# Mutating a nanobody against a putative bacterial endonuclease

The target was a putative endonuclease from bacteria.

Target sequence: MEKYYVYLLVSLMDNSWYIGYTSNLDERIIQHNSGRTITTSKKMPWEILYYEVSFTKQDAIAREKYLKSGMGRRYLKNRLKNQLDF

Starting nanobody, numbered sequentially along the chain: QVQLQESGGGLVQAGGSLRLSCAASGGTVFDGTVAWFRQAPGKAREFAAGIFDYRDRTDYEDSVKGRFTISRDNAKNTMYLQMNSLKPEDTAVYYCAARPSARGPNGGKFLGKLYWGKGTQVTVSS

Modelled complex:
Amino acid sequence: MEKYYVYLLVSLMDNSWYIGYTSNLDERIIQHNSGRTITTSKKMPWEILYYEVSFTKQDAIAREKYLKSGMGRRYLKNRLKNQLDF
Amino acid sequence: QVQLQESGGGLVQAGGSLRLSCAASGGTVFDGTVAWFRQAPGKAREFAAGIFDYRDRTDYEDSVKGRFTISRDNAKNTMYLQMNSLKPEDTAVYYCAARPSARGPNGGKFLGKLYWGKGTQVTVSS
């Protein structure tokens, strides 16, 4: 069964967030930390903080859209509060 | 108070090798995420190599991949950067950085304070 990952990266440089989806999480993280991805190269390195698995691409895309929203950000802050330590 | 200090920098001919060390005092700090950054003259400080808390995954910026190797020895509270096949473009001040693991004795938090070293100069002559 094919897996689609919706993931949260946090920049070690400035704590900014990046949310994306991929079918190959390990390869995507390598790309973000290689300098080859224009949107993320200026804030390298990136650390994974969280990911979810969906079994359809459509569900992953919908979830990525939600997590990028203000409501999604609030959800993640609450879910990850022990990692984020406010 | 945690302090990081780099050593092992210096002048080396192109094609040569250096091994940088970063020693920590004042607490256990290399059990989580560790990284080396470098700052070339007139440029911003840039990521070179890291070991990340997630699955102890090691990543390298493309320009150093295959030539540099990051490692650590938690028993000695030290981390290292082995730099092989050095090029003049590798000339920079190299900084170590670390964030302790949340699971470790210092209870480092994922978005907590990033500790930085003071830097060591590496100069690669052509």
């Amino acid at each position: 069964m094919e897996k689609y990952y919706v993931y949260l990266l946090v920049s070690l440089m400035d704590n900014s967030w990046y949310i994306g989806y991929t079918s190959n999480l390990d390869e995507r993280i390598i790309q973000h930390n290689s300098g080859r991805t224009i949107t993320t190269s200026k804030k390298m390195p990136w650390e994974i903080l969280y990911y979810e698995v969906s079994f359809t691409k459509q569900d992953a895309i919908a979830r990525e859209k939600y997590l990028k929203s203000g409501m999604g950000r609030r959800y993640l802050k609450n879910r990850l509060k022990n990692q984020l330590d406010f | 108070q945690v302090q990081l200090q780099e050593s092992g920098g210096g002048l080396v001919q192109a094609g040569g090798s250096l091994r940088l060390s970063c020693a920590a005092s004042g607490g256990t700090v290399f059990d989580g995420t560790v990284a080396w950054f470098r700052q070339a003259p007139g440029k911003a400080r840039e990521f070179a190599a890291g070991i990340f808390d997630y699955r102890d995954r090691t990543d390298y910026e493309d320009s150093v991949k295959g030539r540099f190797t990051i490692s650590r020895d938690n028993a000695k509270n030290t981390m290292y950067l082995q730099m092989n096949s050095l090029k003049p473009e590798d000339t920079a001040v190299y900084y170590c950085a670390a964030r302790p693991s949340a699971r470790g004795p210092n209870g480092g938090k994922f978005l907590g304070k990033l500790y930085w070293g003071k830097g060591t100069q590496v100069t690669v002559s052509s």

All structures and outcomes here were computed, and none was measured in an experiment.

## Design 1: T33K/R57W

T33K/R57W in the binder was expected to lower affinity sharply. In the parent sequence, CDR1 residue T33 sat against target L12 and E47 and hydrogen-bonded to E47, while R57 in CDR2 only grazed target I29, I30 and N33. The mutant could not be placed reliably, so its contacts were unknown. Lysine may have been too long for the threonine's niche, but either mutation could have been responsible.

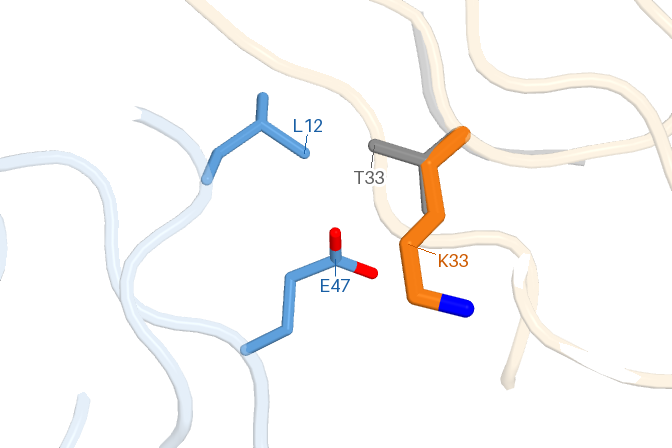
T33K laid onto the parent's pose near target L12 and E47, with the old side chain gray, the new one orange and target residues blue. Only one of the repeated predictions is pictured each time, with dashes for its possible hydrogen bonds; the discussion ignores those that don't recur across predictions.

## Design 2: K109D/F110Y

After K109D/F110Y, the binder showed about the same predicted affinity as the parent sequence. Neither CDR3 residue had touched the target consistently. D109 still did not, and Y110 picked up a contact with target Q83 without a net benefit. The starting sequence remained the parent.

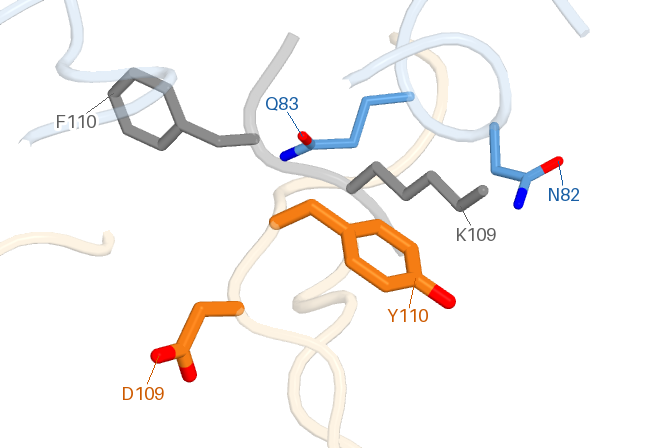
K109D/F110Y near target N82 and Q83, with the old binder laid onto the new pose.

## Design 3: L111A/L114T

L111A/L114T came out ahead of the parent sequence in the prediction. In CDR3, L114 had simply rested against target L12. Threonine kept that contact and added a hydrogen bond to the L12 backbone, something a leucine side chain cannot do. A111, like the leucine before it, only brushed the region around target Q83 and L84.

Elsewhere, binder R99 gained packing against target V10 and L12, although binder T33 lost its packing on target E47 and binder D53 came close to that like-charged glutamate. The new hydrogen bond was a plausible source of the gain, but the mutations were not separated. Both were carried forward.

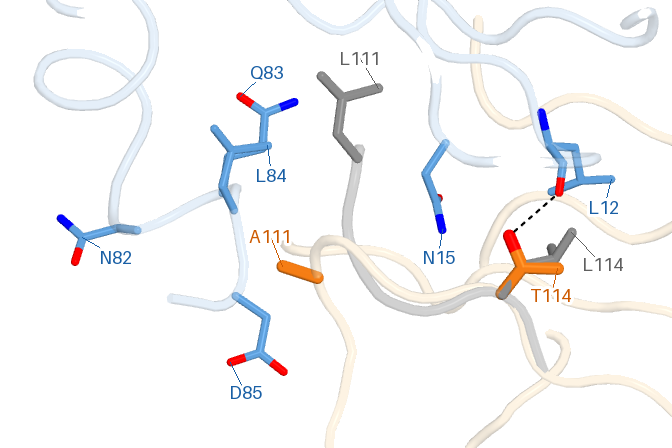
L111A/L114T near target L12, N15 and N82 to D85, with the old binder laid onto the new pose.

## Design 4: Y54W/T114V

The model indicated that Y54W/T114V strengthened the interface. Y54 in CDR2 had hydrogen-bonded to target D26 and leaned on I48. Tryptophan kept both interactions and also reached target L25, I29 and Y51. Its broad ring system can cover a hydrophobic patch while still donating a hydrogen bond.

V114 stayed against target L12 but gave up the bond to its backbone, which suggested that W54 supplied the benefit. Binder T33 also regained its packing on target E47, the like-charge approach of binder D53 disappeared, and binder R99 traded contact with target V10 for a bond to the S11 backbone. This design became the parent sequence.

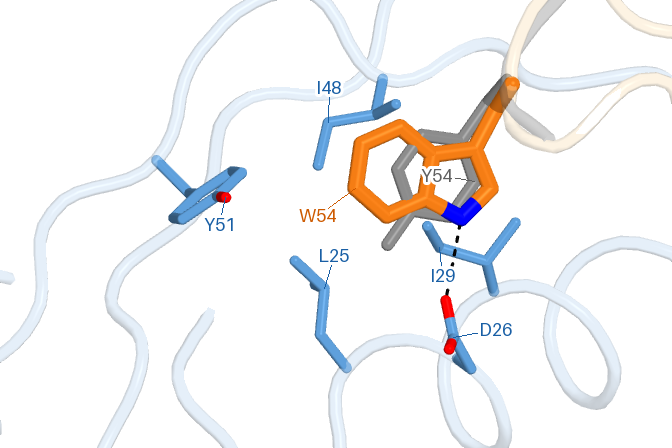
Y54W among target L25, D26, I29, I48 and Y51.

## Design 5: R57E/G112E

Versus the parent sequence, R57E/G112E was predicted to bind far worse. Binder R57 had lain against target I30, whereas E57 made no lasting contact, and the nearby salt bridge from binder R55 to target D26 was lost. In CDR3, E112 only skimmed target D85. Adding negative charge near two target aspartates may have been unfavourable, and the pair was dropped.

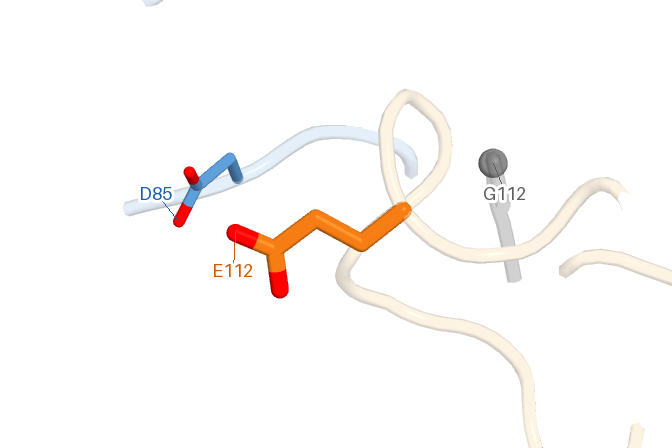
G112E near target D85, with the old binder laid onto the new pose.

## Design 6: R99Y/K113N

With R99Y/K113N, the modelled interaction was strongly disfavoured. R99 in CDR3 had formed a salt bridge with target E47, packed against L12 and E47, and hydrogen-bonded to N15 and the S11 backbone. Binder K113 had only a glancing contact with target D85. The mutant gave no dependable pose, so contacts could not explain the loss or assign it to either mutation. The parent sequence stayed.

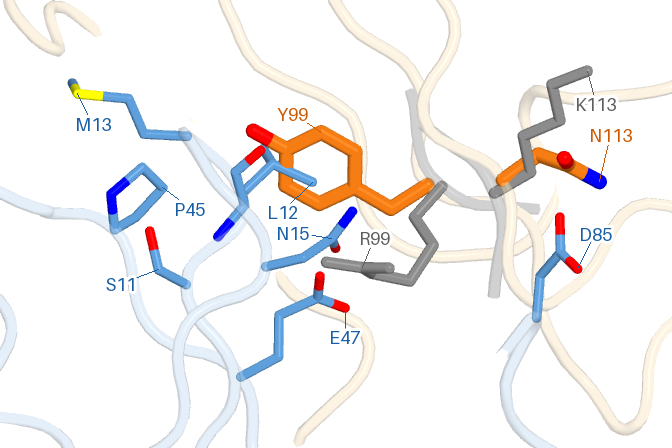
R99Y/K113N laid onto the parent's pose, near target residues including S11, L12, N15, E47 and D85.

## Design 7: R55L/R99Q

R55L/R99Q was expected to reduce affinity by a wide margin. L55 in CDR2 touched target D26 and I30 but could not replace the arginine's salt bridge to D26. Of the network around binder R99, glutamine kept only the packing on target E47.

Binder D53 and W54 gained backbone hydrogen bonds to target E47, but binder T33 and F47 lost their packing on target E47 and M44, respectively. Removing two salt bridges with too little in return probably accounted for the drop. Neither mutation was kept.

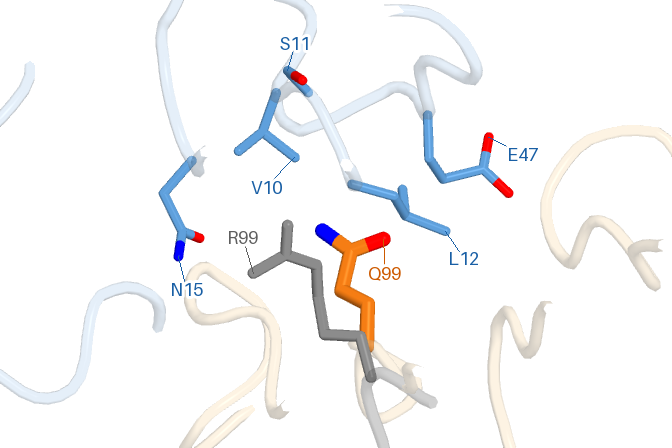
R99Q beside target V10, S11, L12, N15 and E47.

## Design 8: R57Y/A111Y/V114L

After R57Y/A111Y/V114L, the binder showed a large loss in computed affinity. Y57 still met target I30, L114 still met target L12, and Y111 added packing against target L49, Q83 and L84. The one clear loss was between binder framework residue F47 and target M44. The contacts did not readily explain so large a fall, and the design was set aside.

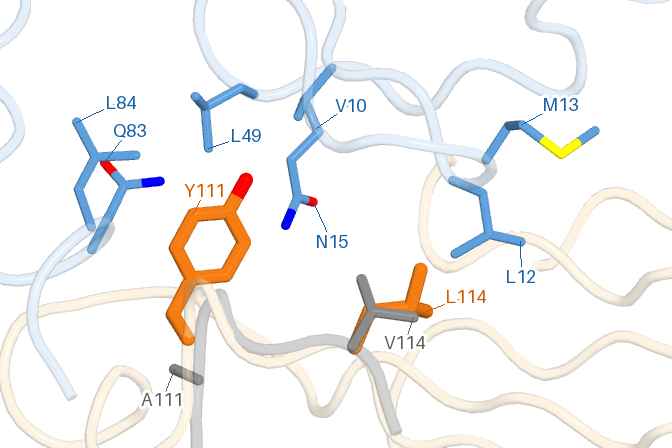
A111Y and V114L with target residues including L12, L49, Q83 and L84.

## Design 9: R99Y/S101N/V114T

The prediction put R99Y/S101N/V114T ahead of the parent sequence. Y99 gave up the arginine's salt bridge and hydrogen bonds and lay against target V10, L12 and L49, a hydrophobic group well suited to an aromatic ring. T114 restored the bond to the target L12 backbone and added two hydrogen bonds with target N15. N101 made no stable contact.

Binder D53 and W54 also gained backbone hydrogen bonds to target E47, while binder F37 lost contact with target L12. Since R99Y had also appeared in design 6, its partners evidently mattered: T114 may have taken over the polar contacts here, or K113N may have done the damage there. All three mutations entered the parent sequence.

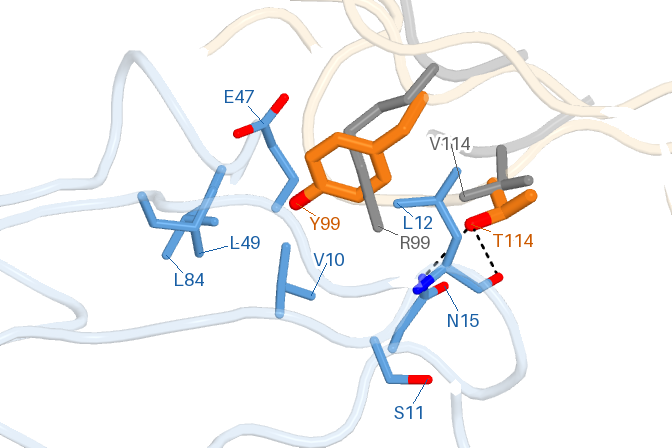
R99Y and V114T with target residues including V10, L12, N15, E47 and L49.

## Design 10: D31S/D53H/F110Y

According to the model, D31S/D53H/F110Y weakened the interface. Position 31 in CDR1 had no regular contact before or after, H53 in CDR2 kept the backbone bond to target E47, and Y110 only grazed target L84 and D85. These contacts offered no clear cause, and the parent sequence was retained.

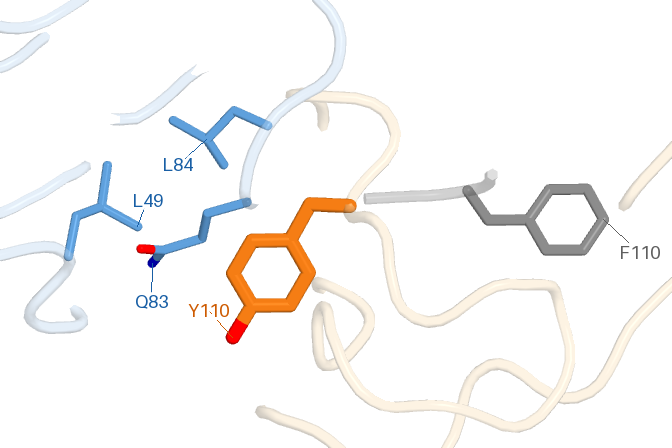
F110Y near target L49, Q83 and L84, with the old binder laid onto the new pose.

## Design 11: D53H/F110Y

Compared with the parent sequence, D53H/F110Y was predicted to bind worse. H53 again preserved the backbone bond to target E47, and Y110 had no persistent contact. The loss therefore did not require D31S, although the contacts still left it unexplained. The pair was discarded.

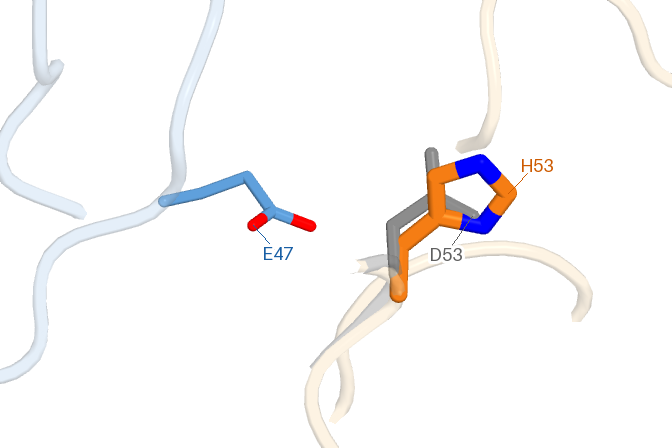
D53H beside target E47.

## Design 12: D53H/G108P/F110Y

Under D53H/G108P/F110Y, the computed interaction was disfavoured. G108 in CDR3 had lightly touched target N82 and D85, and proline brushed only N82. Binder H53 and Y110 behaved as in design 11. Proline restricts a loop's backbone, but adding it did not rescue that pair, and nothing was carried forward.

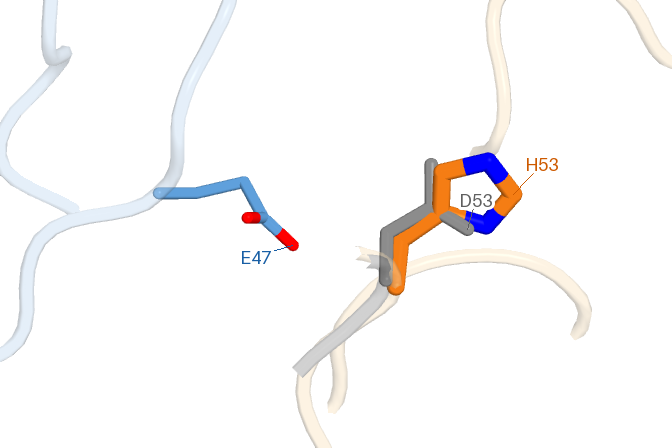
The D53H mutation with target E47.

## Design 13: D53R/A111L

D53R/A111L was expected to lower affinity for the target. R53 kept the backbone bond to target E47 and added a hydrogen bond to the I48 backbone, while L111 stayed at the fringe near target L84 and D85. An arginine beside a glutamate might look attractive, but no salt bridge appeared. The contacts did not account for the decline, and the parent sequence stood.

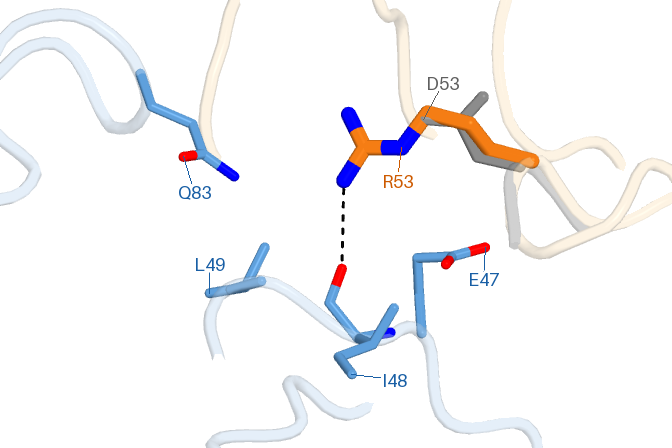
D53R with target E47, I48, L49 and Q83.

## Design 14: D56G/F110Y

After D56G/F110Y, the binder lost predicted affinity relative to the parent sequence. Neither position engaged the target consistently, before or after. Any effect was presumably indirect, perhaps through glycine loosening CDR2 next to binder W54 and R55. These mutations were not kept.

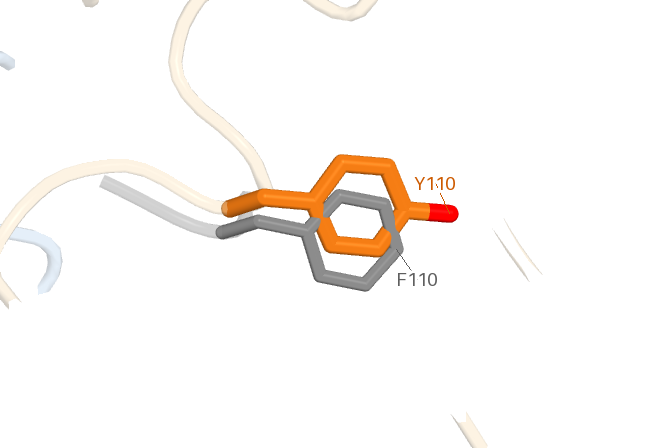
F110Y, with no target residue close enough to be drawn.

## Design 15: D53R/G108R/K109I

D53R/G108R/K109I fell behind the parent sequence in the calculation. This time R53 hardly reached target E47, and the backbone bonds from binder positions 53 and 54 to that residue both vanished. R108 and I109 also lost the faint contacts their predecessors had made around target N82 and D85. The missing backbone bonds were a likely contributor, and the design was dropped.

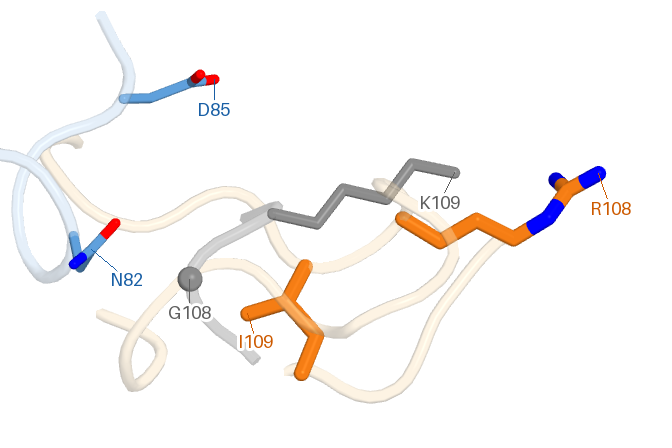
G108R and K109I near target N82 and D85.

## Design 16: F52Y/D53F

The model gave F52Y/D53F a weaker interface. F52 in CDR2 had nestled against target N33, P45, W46 and E47, whereas tyrosine retained only N33. F53 lay against target E47, but the backbone bonds from binder positions 53 and 54 were gone. The added hydroxyl, the bulky new neighbour or both may have unseated the loop. The parent sequence was unchanged.

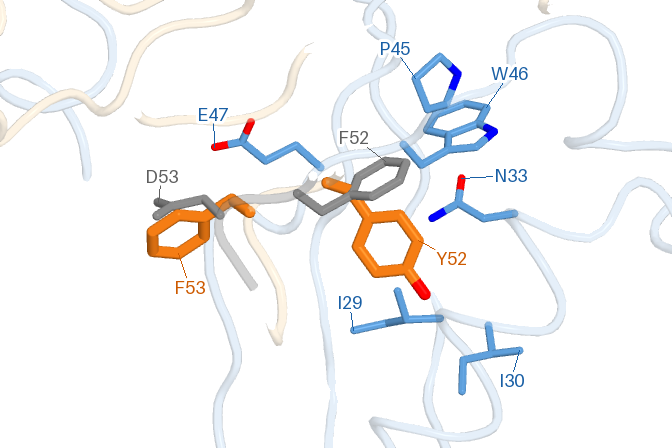
F52Y/D53F with target I29, I30, N33, P45, W46 and E47.

## Design 17: T33I/F52A

Against the parent sequence, T33I/F52A was expected to bind much worse. No trustworthy pose emerged, so only the old contacts offered clues. Isoleucine lacks the hydroxyl that suited binder T33 to bonding with target E47, and alanine could hardly fill the space that binder F52 had occupied against target N33, P45, W46 and E47. Either loss could have mattered, and both mutations were rejected.

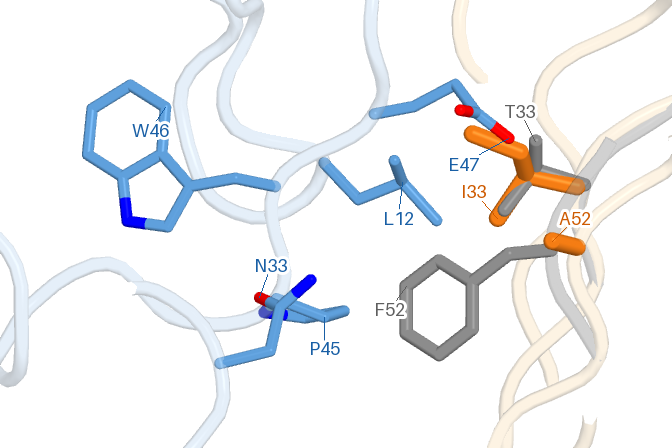
T33I/F52A laid onto the parent's pose near target L12, N33, P45, W46 and E47.

## Design 18: D53M/Y99W

With D53M/Y99W, the predicted interaction was heavily disfavoured. M53 kept the backbone bond to target E47 and also packed against that residue, while binder T33 lost its own packing there. W99 still touched target V10 and L12 but no longer L49. The larger ring may have fitted this patch less well than tyrosine, though methionine could have shared the blame. Neither was adopted.

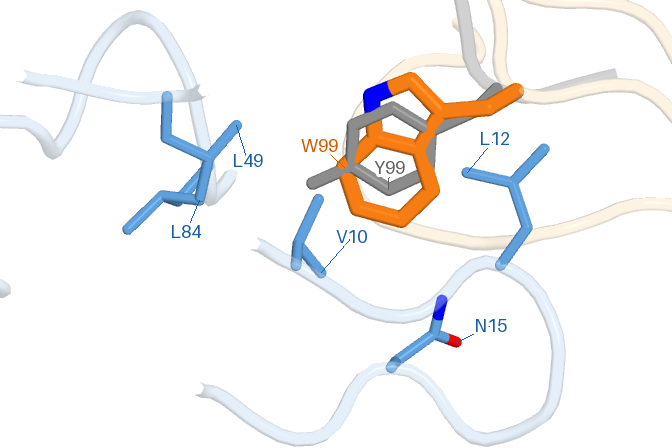
Y99W with target V10, L12, N15, L49 and L84.

## Design 19: F110I/G112F

F110I/G112F was expected to cut affinity substantially. I110, like the phenylalanine it replaced, made no sustained contact. G112 had only skimmed target N15, Q83 and L84, and F112 pressed against the latter two. That extra contact did not explain the loss. Together with design 5, the result hinted that CDR3 needed glycine's small size or backbone freedom here. The parent sequence was kept.

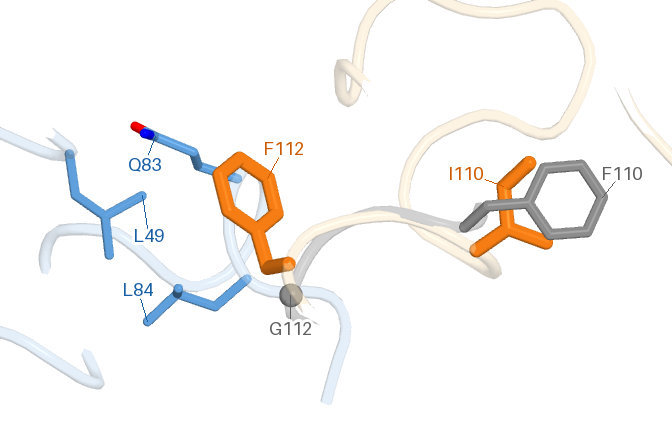
F110I/G112F near target L49, Q83 and L84.

## The final sequence

The best design overall was design 9, which carried Y54W/R99Y/S101N/L111A/L114T relative to the start. It was predicted to bind far better than the starting nanobody, with moderate confidence in the modelled interface.

Final sequence: QVQLQESGGGLVQAGGSLRLSCAASGGTVFDGTVAWFRQAPGKAREFAAGIFDWRDRTDYEDSVKGRFTISRDNAKNTMYLQMNSLKPEDTAVYYCAAYPNARGPNGGKFAGKTYWGKGTQVTVSS

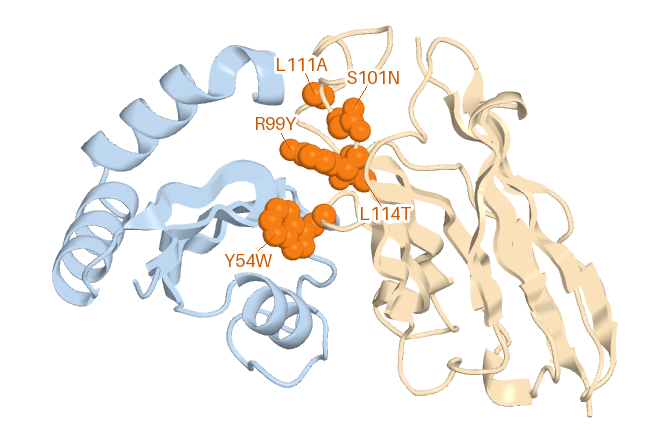
The whole final complex, with the target pale blue, the binder pale orange and side chains that differ from the start as orange spheres.

## What this target wants from a binder

The predictions favoured aromatic side chains on two hydrophobic patches: tryptophan at binder position 54 against target L25, I29, I48 and Y51, and tyrosine at binder position 99 against target V10, L12 and L49. They also favoured a small, polar threonine at binder position 114, bonding to target N15 and the L12 backbone. Each arrived alongside other mutations, so individual credit remained an inference.

Around target E47, the preferred binder kept T33 as a compact hydrogen-bonding partner, F52 as a plain aromatic ring, and backbone bonds from D53 and W54. Binder R55 supplied a positive charge for target D26, and binder R57 lay against target I30. Hydrophobic framework residues F37, F47 and W116 together covered target M13, M44 and P45.

The predictions went against every design that replaced binder T33, F52, D53, R55, R57 or G112, although none of these was changed alone. They also gave no reward for bulky CDR3 side chains at positions 110 to 112, even when these added packing around target Q83 and L84. On that edge of the interface, the favoured binder kept small residues at A111 and G112.